The target is a winged helix-turn-helix transcriptional regulator from Actinomycetota.

Its sequence is: MPQTDEIARVAALFKLMSDPTRTRLLYALLEAGELYVSDLAATTGTSESTVSQALRMLRASGIVTGRRDGRKIWYRLSDEHVRELLNVTLEHTHHHPGDEDPA

The starting design, an 86-residue helical minibinder, is: MARSFLELMRSLEDSSDEDLAAMGRYALFVLRAGREGTEDEAEERLEEFREYAERKGSPELTSVYNFLRNLVEVYRERRRRRAAAR

Structure prediction before any mutation:
């Protein structure tokens, strides 16, 4: 039975994913691994300004992280609960932990 | 690995709070539709949930609806890409 704090966490997850731009950014990062702002803008069909604003929020929340490479920043998913949520929603391949060590 | 999020949605579905139960029920339905390729049916069922959220006047239910609608769109886009590759 979910408790009040579990309800709040669930509501936060749903609120996170309720914005179509944020949703598209998160799935793009999941699929590509790391992307620039310009790549994210192209992939999601939104402006770089809008993407930068969304990334700032996601970075502040610990959901994405940036890696500086010269003058550019590569963004990637850094929150394991969010990554797991996204993976679950995409019907990832079945996984059998006992089958991980074949000869 | 549809384990932790699915278990959470099942927990909501079993809640005595009818709003939480609706959240879990429609989320589980959408997840199954993504696996089974029934996104059009899911969109029709989501209209029922939108009306429910509207009647309740609940920002939380509206957020769930928006998430599930966005998820259906992700499923459709992935389906279209797979069909074009064939």
């Amino acid at each position: 039975m979910p408790q009040t704090d579990e309800i709040a966490r669930v509501a936060a997850l749903f609120k996170l994913m309720s914005d179509p731009t944020r949703t598209r950014l998160l799935y793009a990062l999941l699929e590509a691994g790391e992307l620039y702002v310009s790549d994210l803008a192209a992939t999601t069909g939104t402006s770089e300004s809008t993407v930068s604003q969304a990334l700032r929020m996601l970075r502040a929340s610990g959901i994405v992280t940036g890696r500086r490479d010269g003058r550019k920043i590569w963004y990637r998913l850094s929150d394991e609960h969010v990554r797991e949520l996204l993976n679950v929603t995409l019907e990832h391949t079945h996984h059998h932990p006992g089958d991980e060590d074949p000869a | 690995m549809a384990r932790s999020f699915l278990e959470l949605m099942r927990s909501l579905e079993d809640s005595s709070d009818e709003d939480l139960a609706a959240m879990g029920r429609y989320a589980l339905f959408v997840l199954r539709a993504g696996r089974e390729g029934t996104e059009d049916e899911a969109e029709e069922r989501l209209e029922e949930f939108r009306e429910y959220a509207e009647r309740k006047g609940s920002p939380e239910l509206t957020s769930v609806y928006n998430f599930l609608r966005n998820l259906v769109e992700v499923y459709r886009e992935r389906r279209r890409r797979r069909a074009a590759a064939r």

The site is largely helical. Target V10, F14, M17, Y27, L85 and V88 offer nonpolar surface, alongside polar and charged residues such as target S18, R24, E31 and T89. All structures and outcomes below are computed, and none has been confirmed by experiment.

Initially, binder helix 1 rests against target V10, F14, L85 and V88, helix 2 reaches target T89 and E91, and helix 4 runs from target F14 to E31. Residues belong to the binder unless assigned to the target.

The first variant combines S4→N and L12→Y in helix 1 with R81→D in helix 4, and is predicted to be deleterious. Position 12 trades contact with target P2 for packing against target E6 and V10 and a hydrogen bond to that E6. Position 81 loses its salt bridge to target E31, and the binder shifts. Reversing this charge may outweigh the new contacts.

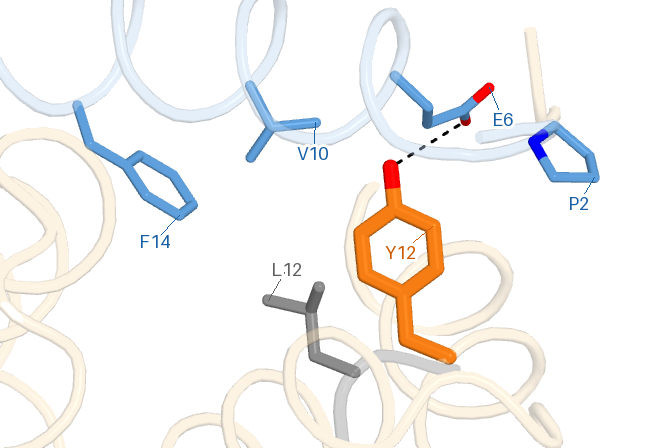
L12→Y near target P2, E6, V10 and F14, with the old side chain gray, the new one orange and target residues blue. The close-ups each come from a single predicted structure, whose polar contacts are dashed; the description keeps to bonds found in a majority of the models.

Pairing F5→W in helix 1 with R81→S is expected to hurt. The phenylalanine lies against target L85 and V88, whereas the larger indole spreads across target V10, L13, F14, E84 and L85 in an altered pose. The bridge from position 81 to target E31 is again lost, a possible common cause that neither variant isolates.

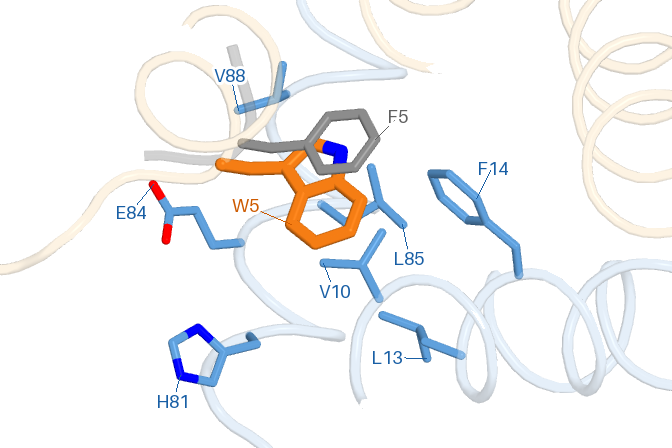
F5→W among target V10, L13, F14, E84, L85 and V88.

G34→K in helix 2, with V64→F and V74→W in helix 4, is predicted to be strongly deleterious. The two valines had met target F14 and Y27, respectively, and the glycine had grazed target E91. The binder can no longer be placed reliably, perhaps because aromatic rings crowd spaces suited to valine.

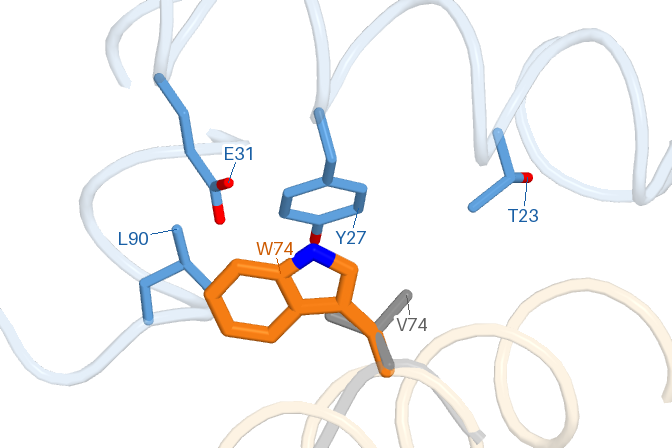
V74→W overlaid on the earlier pose, beside target T23, Y27, E31 and L90.

The helix 4 substitutions Y75→R and R78→S are expected to hurt. Y75 had hydrogen-bonded to the backbone of target T89, while R78 paired with target E31 and leaned on target L90. Serine can replace neither the reach nor the charge of arginine, which may contribute to the variant's uncertain placement.

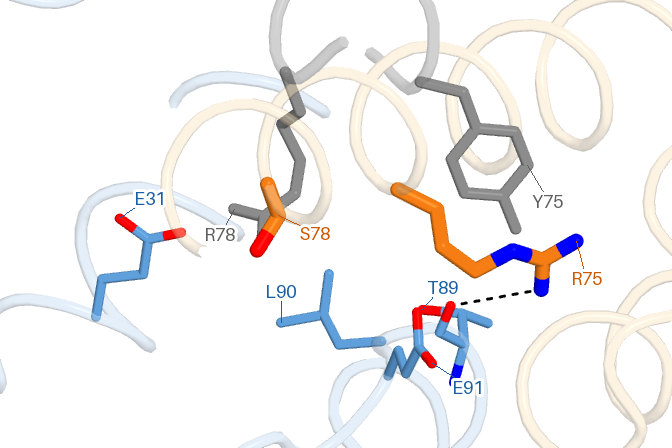
Y75→R and R78→S with target E31, T89, L90 and E91.

S63→N and R69→K, also in helix 4, are predicted to be beneficial, and this variant replaces the starting design as the running best. Where serine only brushed target F14, K15 and S18, the longer asparagine packs against them. Position 69 has no lasting contact in either form, so N63 is the likelier contributor, though it is not tested alone.

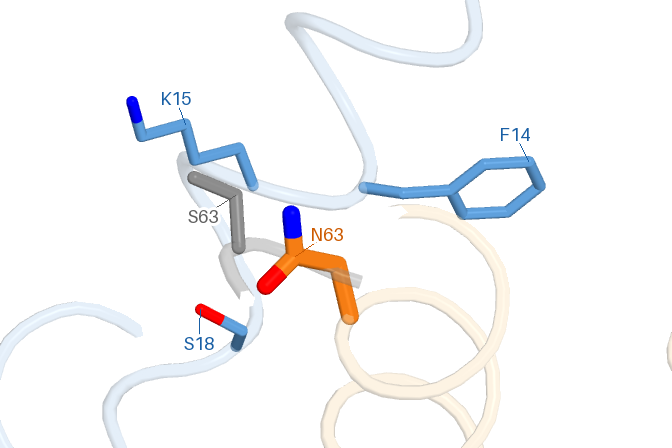
S63→N facing target F14, K15 and S18.

Introducing N70→R and V74→R on the same helix is expected to hurt badly. The N70 amide had hydrogen-bonded to the backbone of target M17 and S18 while nestling against target P20 and T23, and V74 had met target Y27. No dependable pose remains. Long, charged side chains probably cannot reproduce such a close fit.

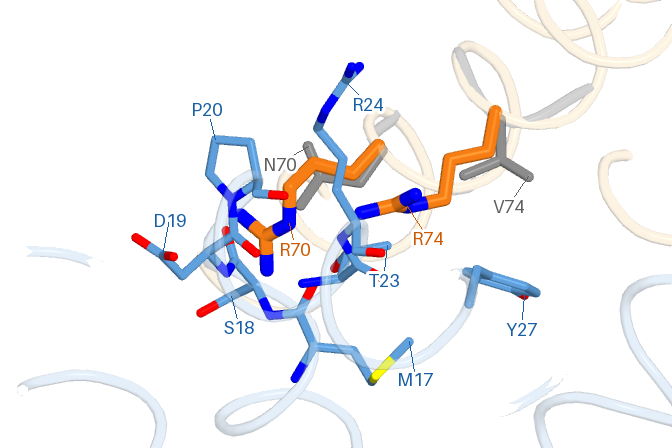
N70→R and V74→R overlaid on the earlier pose, with target M17, S18, P20, T23 and Y27.

The prediction for M9→F in helix 1 with F67→Y in helix 4 is deleterious. Position 9 keeps target F14 but exchanges target V10 for L85, and position 67 retains target F14 and M17. Burying the tyrosine hydroxyl against nonpolar surface could be costly, as could the added bulk at position 9.

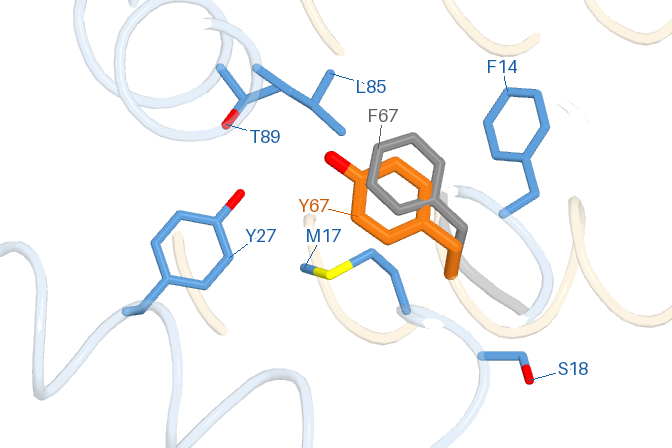
F67→Y near target F14, M17, S18, Y27, L85 and T89.

A variant carrying L12→V in helix 1 and L20→V and L31→K in helix 2 is predicted to be highly deleterious. In the running best, L12 has no persistent partner, L20 touches target I7 and L31 touches target T89. The binding mode becomes uncertain, plausibly because nonpolar contacts are shortened or replaced by a charge.

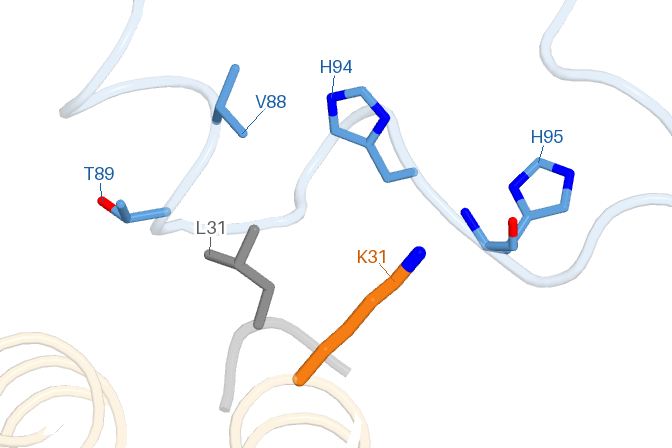
L31→K overlaid on the earlier pose, near target V88, T89, H94 and H95.

Together, N66→L and L71→A in helix 4 are expected to hurt greatly. N66 had rested on target S18 and L71 on target T89, and the variant finds no convincing pose. Alanine may leave a cavity, while leucine may be a poor neighbour for the target's serine.

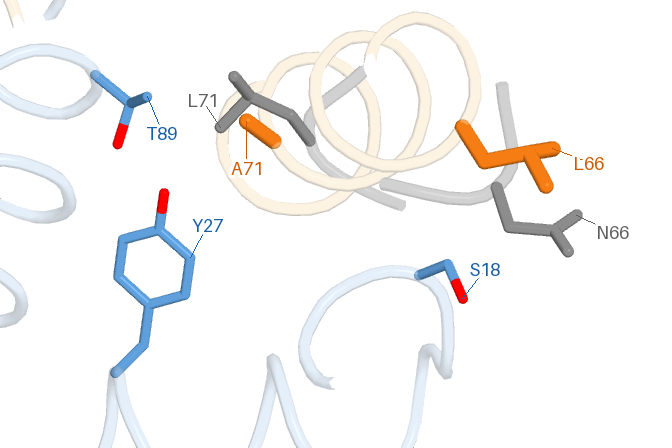
N66→L and L71→A with target S18, Y27 and T89.

R32→Q and E36→M in helix 2 are predicted to be neutral and are not retained. Position 32 makes no consistent contact before or after, and position 36 gives up only a glancing approach to target H96. Both appear peripheral.

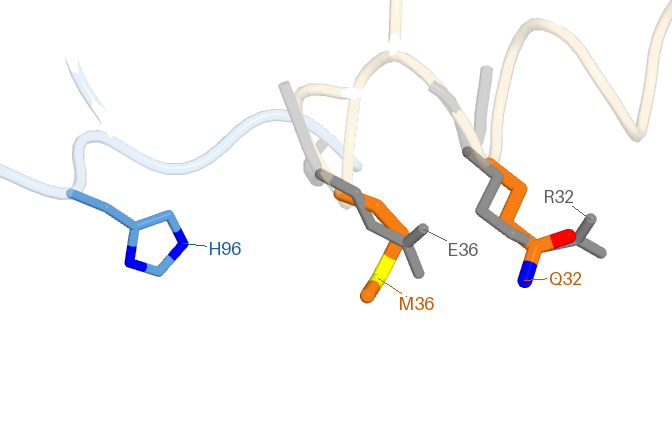
R32→Q and E36→M with target H96.

E51→R in helix 3 and E60→M in helix 4 are expected to help, and both enter the running best. Neither position holds a steady contact in this comparison, although F5 gains target V10 and M23 gains target F14. Direct contacts do not explain the benefit, which might reflect altered charge or subtle repacking.

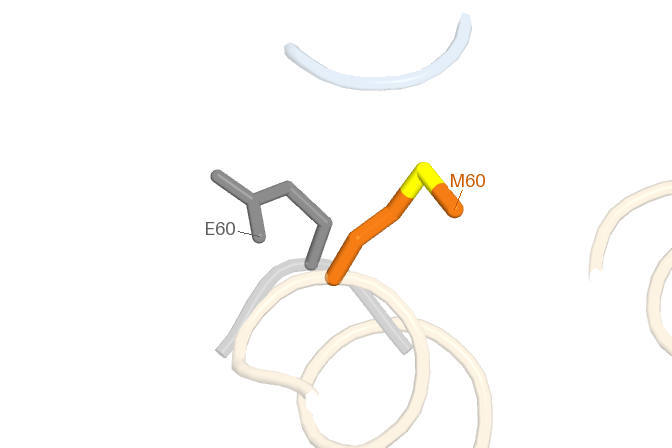
E60→M, with no target residue near enough to draw.

R3→G in helix 1 with R82→A in helix 4 is predicted to be neutral, leaving the running best unchanged. The salt bridge from R3 to target E6 disappears, the glycine merely skims target E84, and position 82 remains unengaged. That bridge therefore seems dispensable.

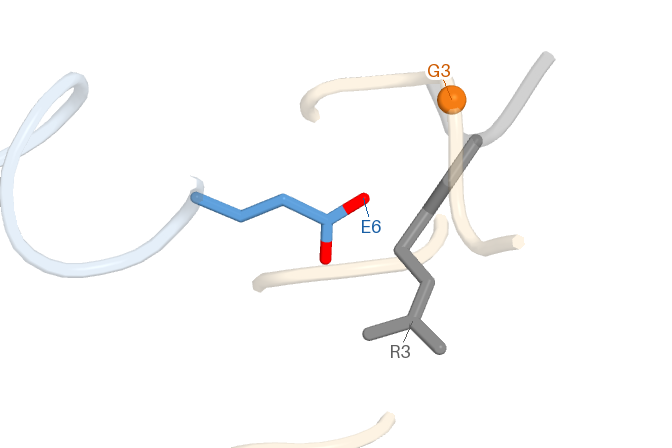
R3→G near target E6, with the old binder overlaid on the new pose.

A strongly deleterious effect is predicted for L31→M in helix 2 with N70→D and E77→D in helix 4. L31 had contacted target T89 and E77 had lightly touched target R24, but the complex is now poorly defined. Aspartate resembles asparagine in shape yet cannot donate hydrogen bonds to the backbone of target M17 and S18. This makes position 70 a plausible, unproven cause.

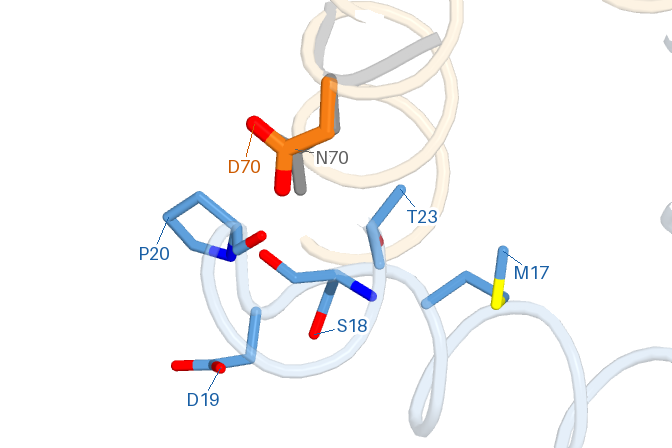
N70→D overlaid on the earlier pose, beside target M17, S18, D19, P20 and T23.

Combining R3→S with N63→D and N66→G is expected neither to help nor to hurt, and the variant is set aside. The bridge to target E6 is lost, D63 keeps target F14 and K15 but releases target S18, and G66 only grazes target M17 and S18. Although the binder moves, these positions appear fairly tolerant.

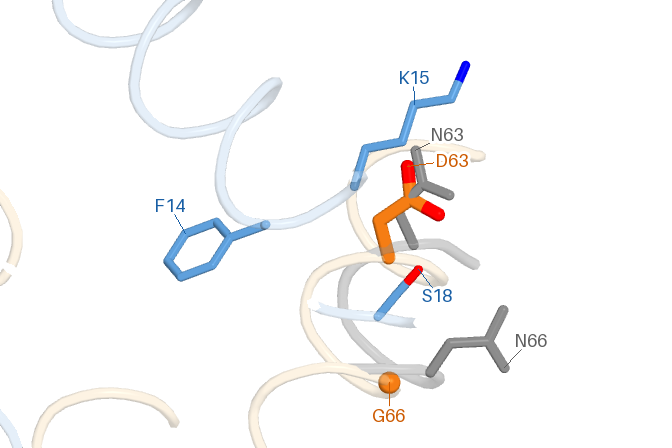
N63→D and N66→G beside target F14, K15 and S18.

F5→Y, L31→S and V64→I, in helices 1, 2 and 4, are predicted to be markedly deleterious. As the pose changes, position 5 keeps target F14 and L85 but leaves target V10 for V88 and T89. S31 loses target T89, while I64 stays on target F14. The added polarity at positions 5 and 31 may weaken nonpolar packing.

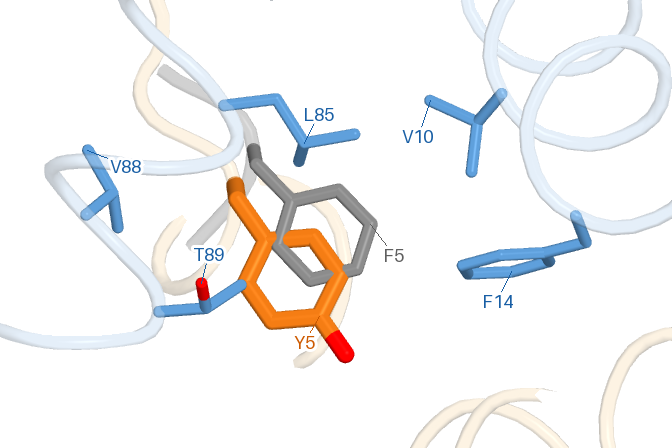
F5→Y among target V10, F14, L85, V88 and T89.

A27→V in helix 2, Y65→Q in helix 4 and R86→Q at the C-terminus are predicted to be beneficial and are carried forward. None of the old residues engaged the target steadily, and of the new ones only V27 reaches it, just brushing target F14 as M9 loses that contact. Valine may fill a small gap, but the contacts offer little explanation.

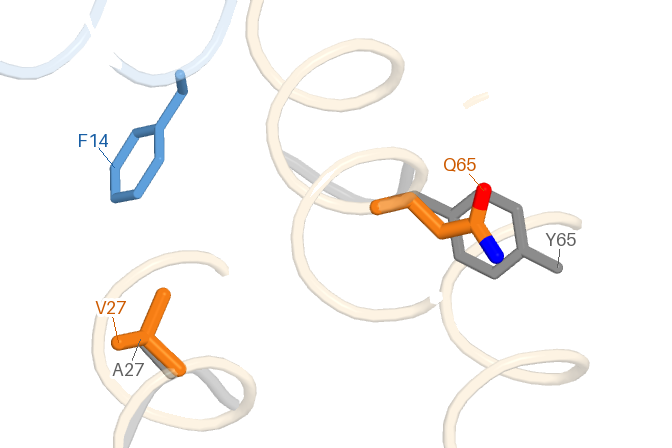
A27→V and Y65→Q with target F14.

S11→R in helix 1 with F67→H is expected to hurt substantially. Arginine makes fuller contact with target P2 than serine did, and histidine still lies against target F14 and M17. The smaller, more polar imidazole is probably a poorer match for this hydrophobic surface, despite keeping the same neighbours.

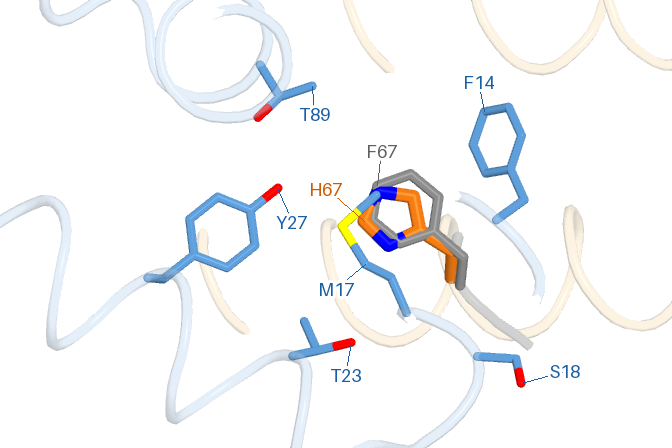
F67→H near target F14, M17, S18, T23, Y27 and T89.

M1→Y at the N-terminus, with F67→I and V74→I, is predicted to be strongly deleterious. Position 1 stays on target H81, I67 adds target S18 to F14 and M17, and I74 adds target R24 to Y27. Elsewhere, L20, M60 and N63 lose target I7, A11 and K15, respectively. A branched side chain in place of the flat ring may change how helix 4 sits.

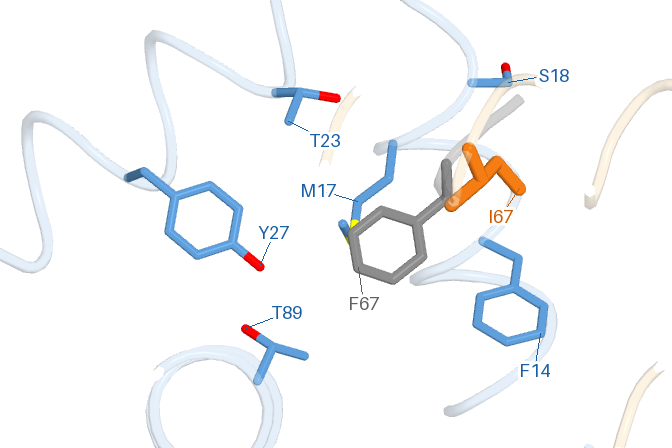
F67→I near target F14, M17, S18, T23, Y27 and T89.

The best design overall carries A27→V, E51→R, E60→M, S63→N, Y65→Q, R69→K and R86→Q. It is predicted to be far better than the start, with a confidently modelled interface.

Its sequence is: MARSFLELMRSLEDSSDEDLAAMGRYVLFVLRAGREGTEDEAEERLEEFRRYAERKGSPMLTNVQNFLKNLVEVYRERRRRRAAAQ

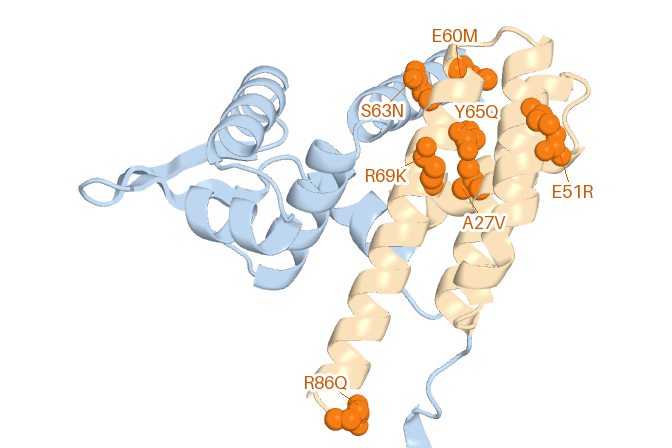
The final complex, with the target pale blue, the binder pale orange and side chains that differ from the start as orange spheres.

The predictions favor a binder that covers target V10, F14, M17 and L85 with nonpolar side chains, notably phenylalanine at positions 5 and 67, supported by M23 and V64. They also favor leucines at 31 and 71 against target T89, and a compact valine at 74 against target Y27. The preferred polar contacts are amides at 70, for the backbone of target M17 and S18, and at 63, beside target K15 and S18, together with Y75 for the backbone of target T89. R78 and R81 complement target E31, and E77 complements target R24.

Because every variant combines substitutions, these preferences are inferences. Positions 3, 32, 36 and 82 appear free to vary, and the gains come from variants that leave the central side chains intact. The predictions argue against polar or branched replacements for F67, charge at 70, bulk at 74, polarity at 31, truncation at 71 and removal of the arginines facing target E31.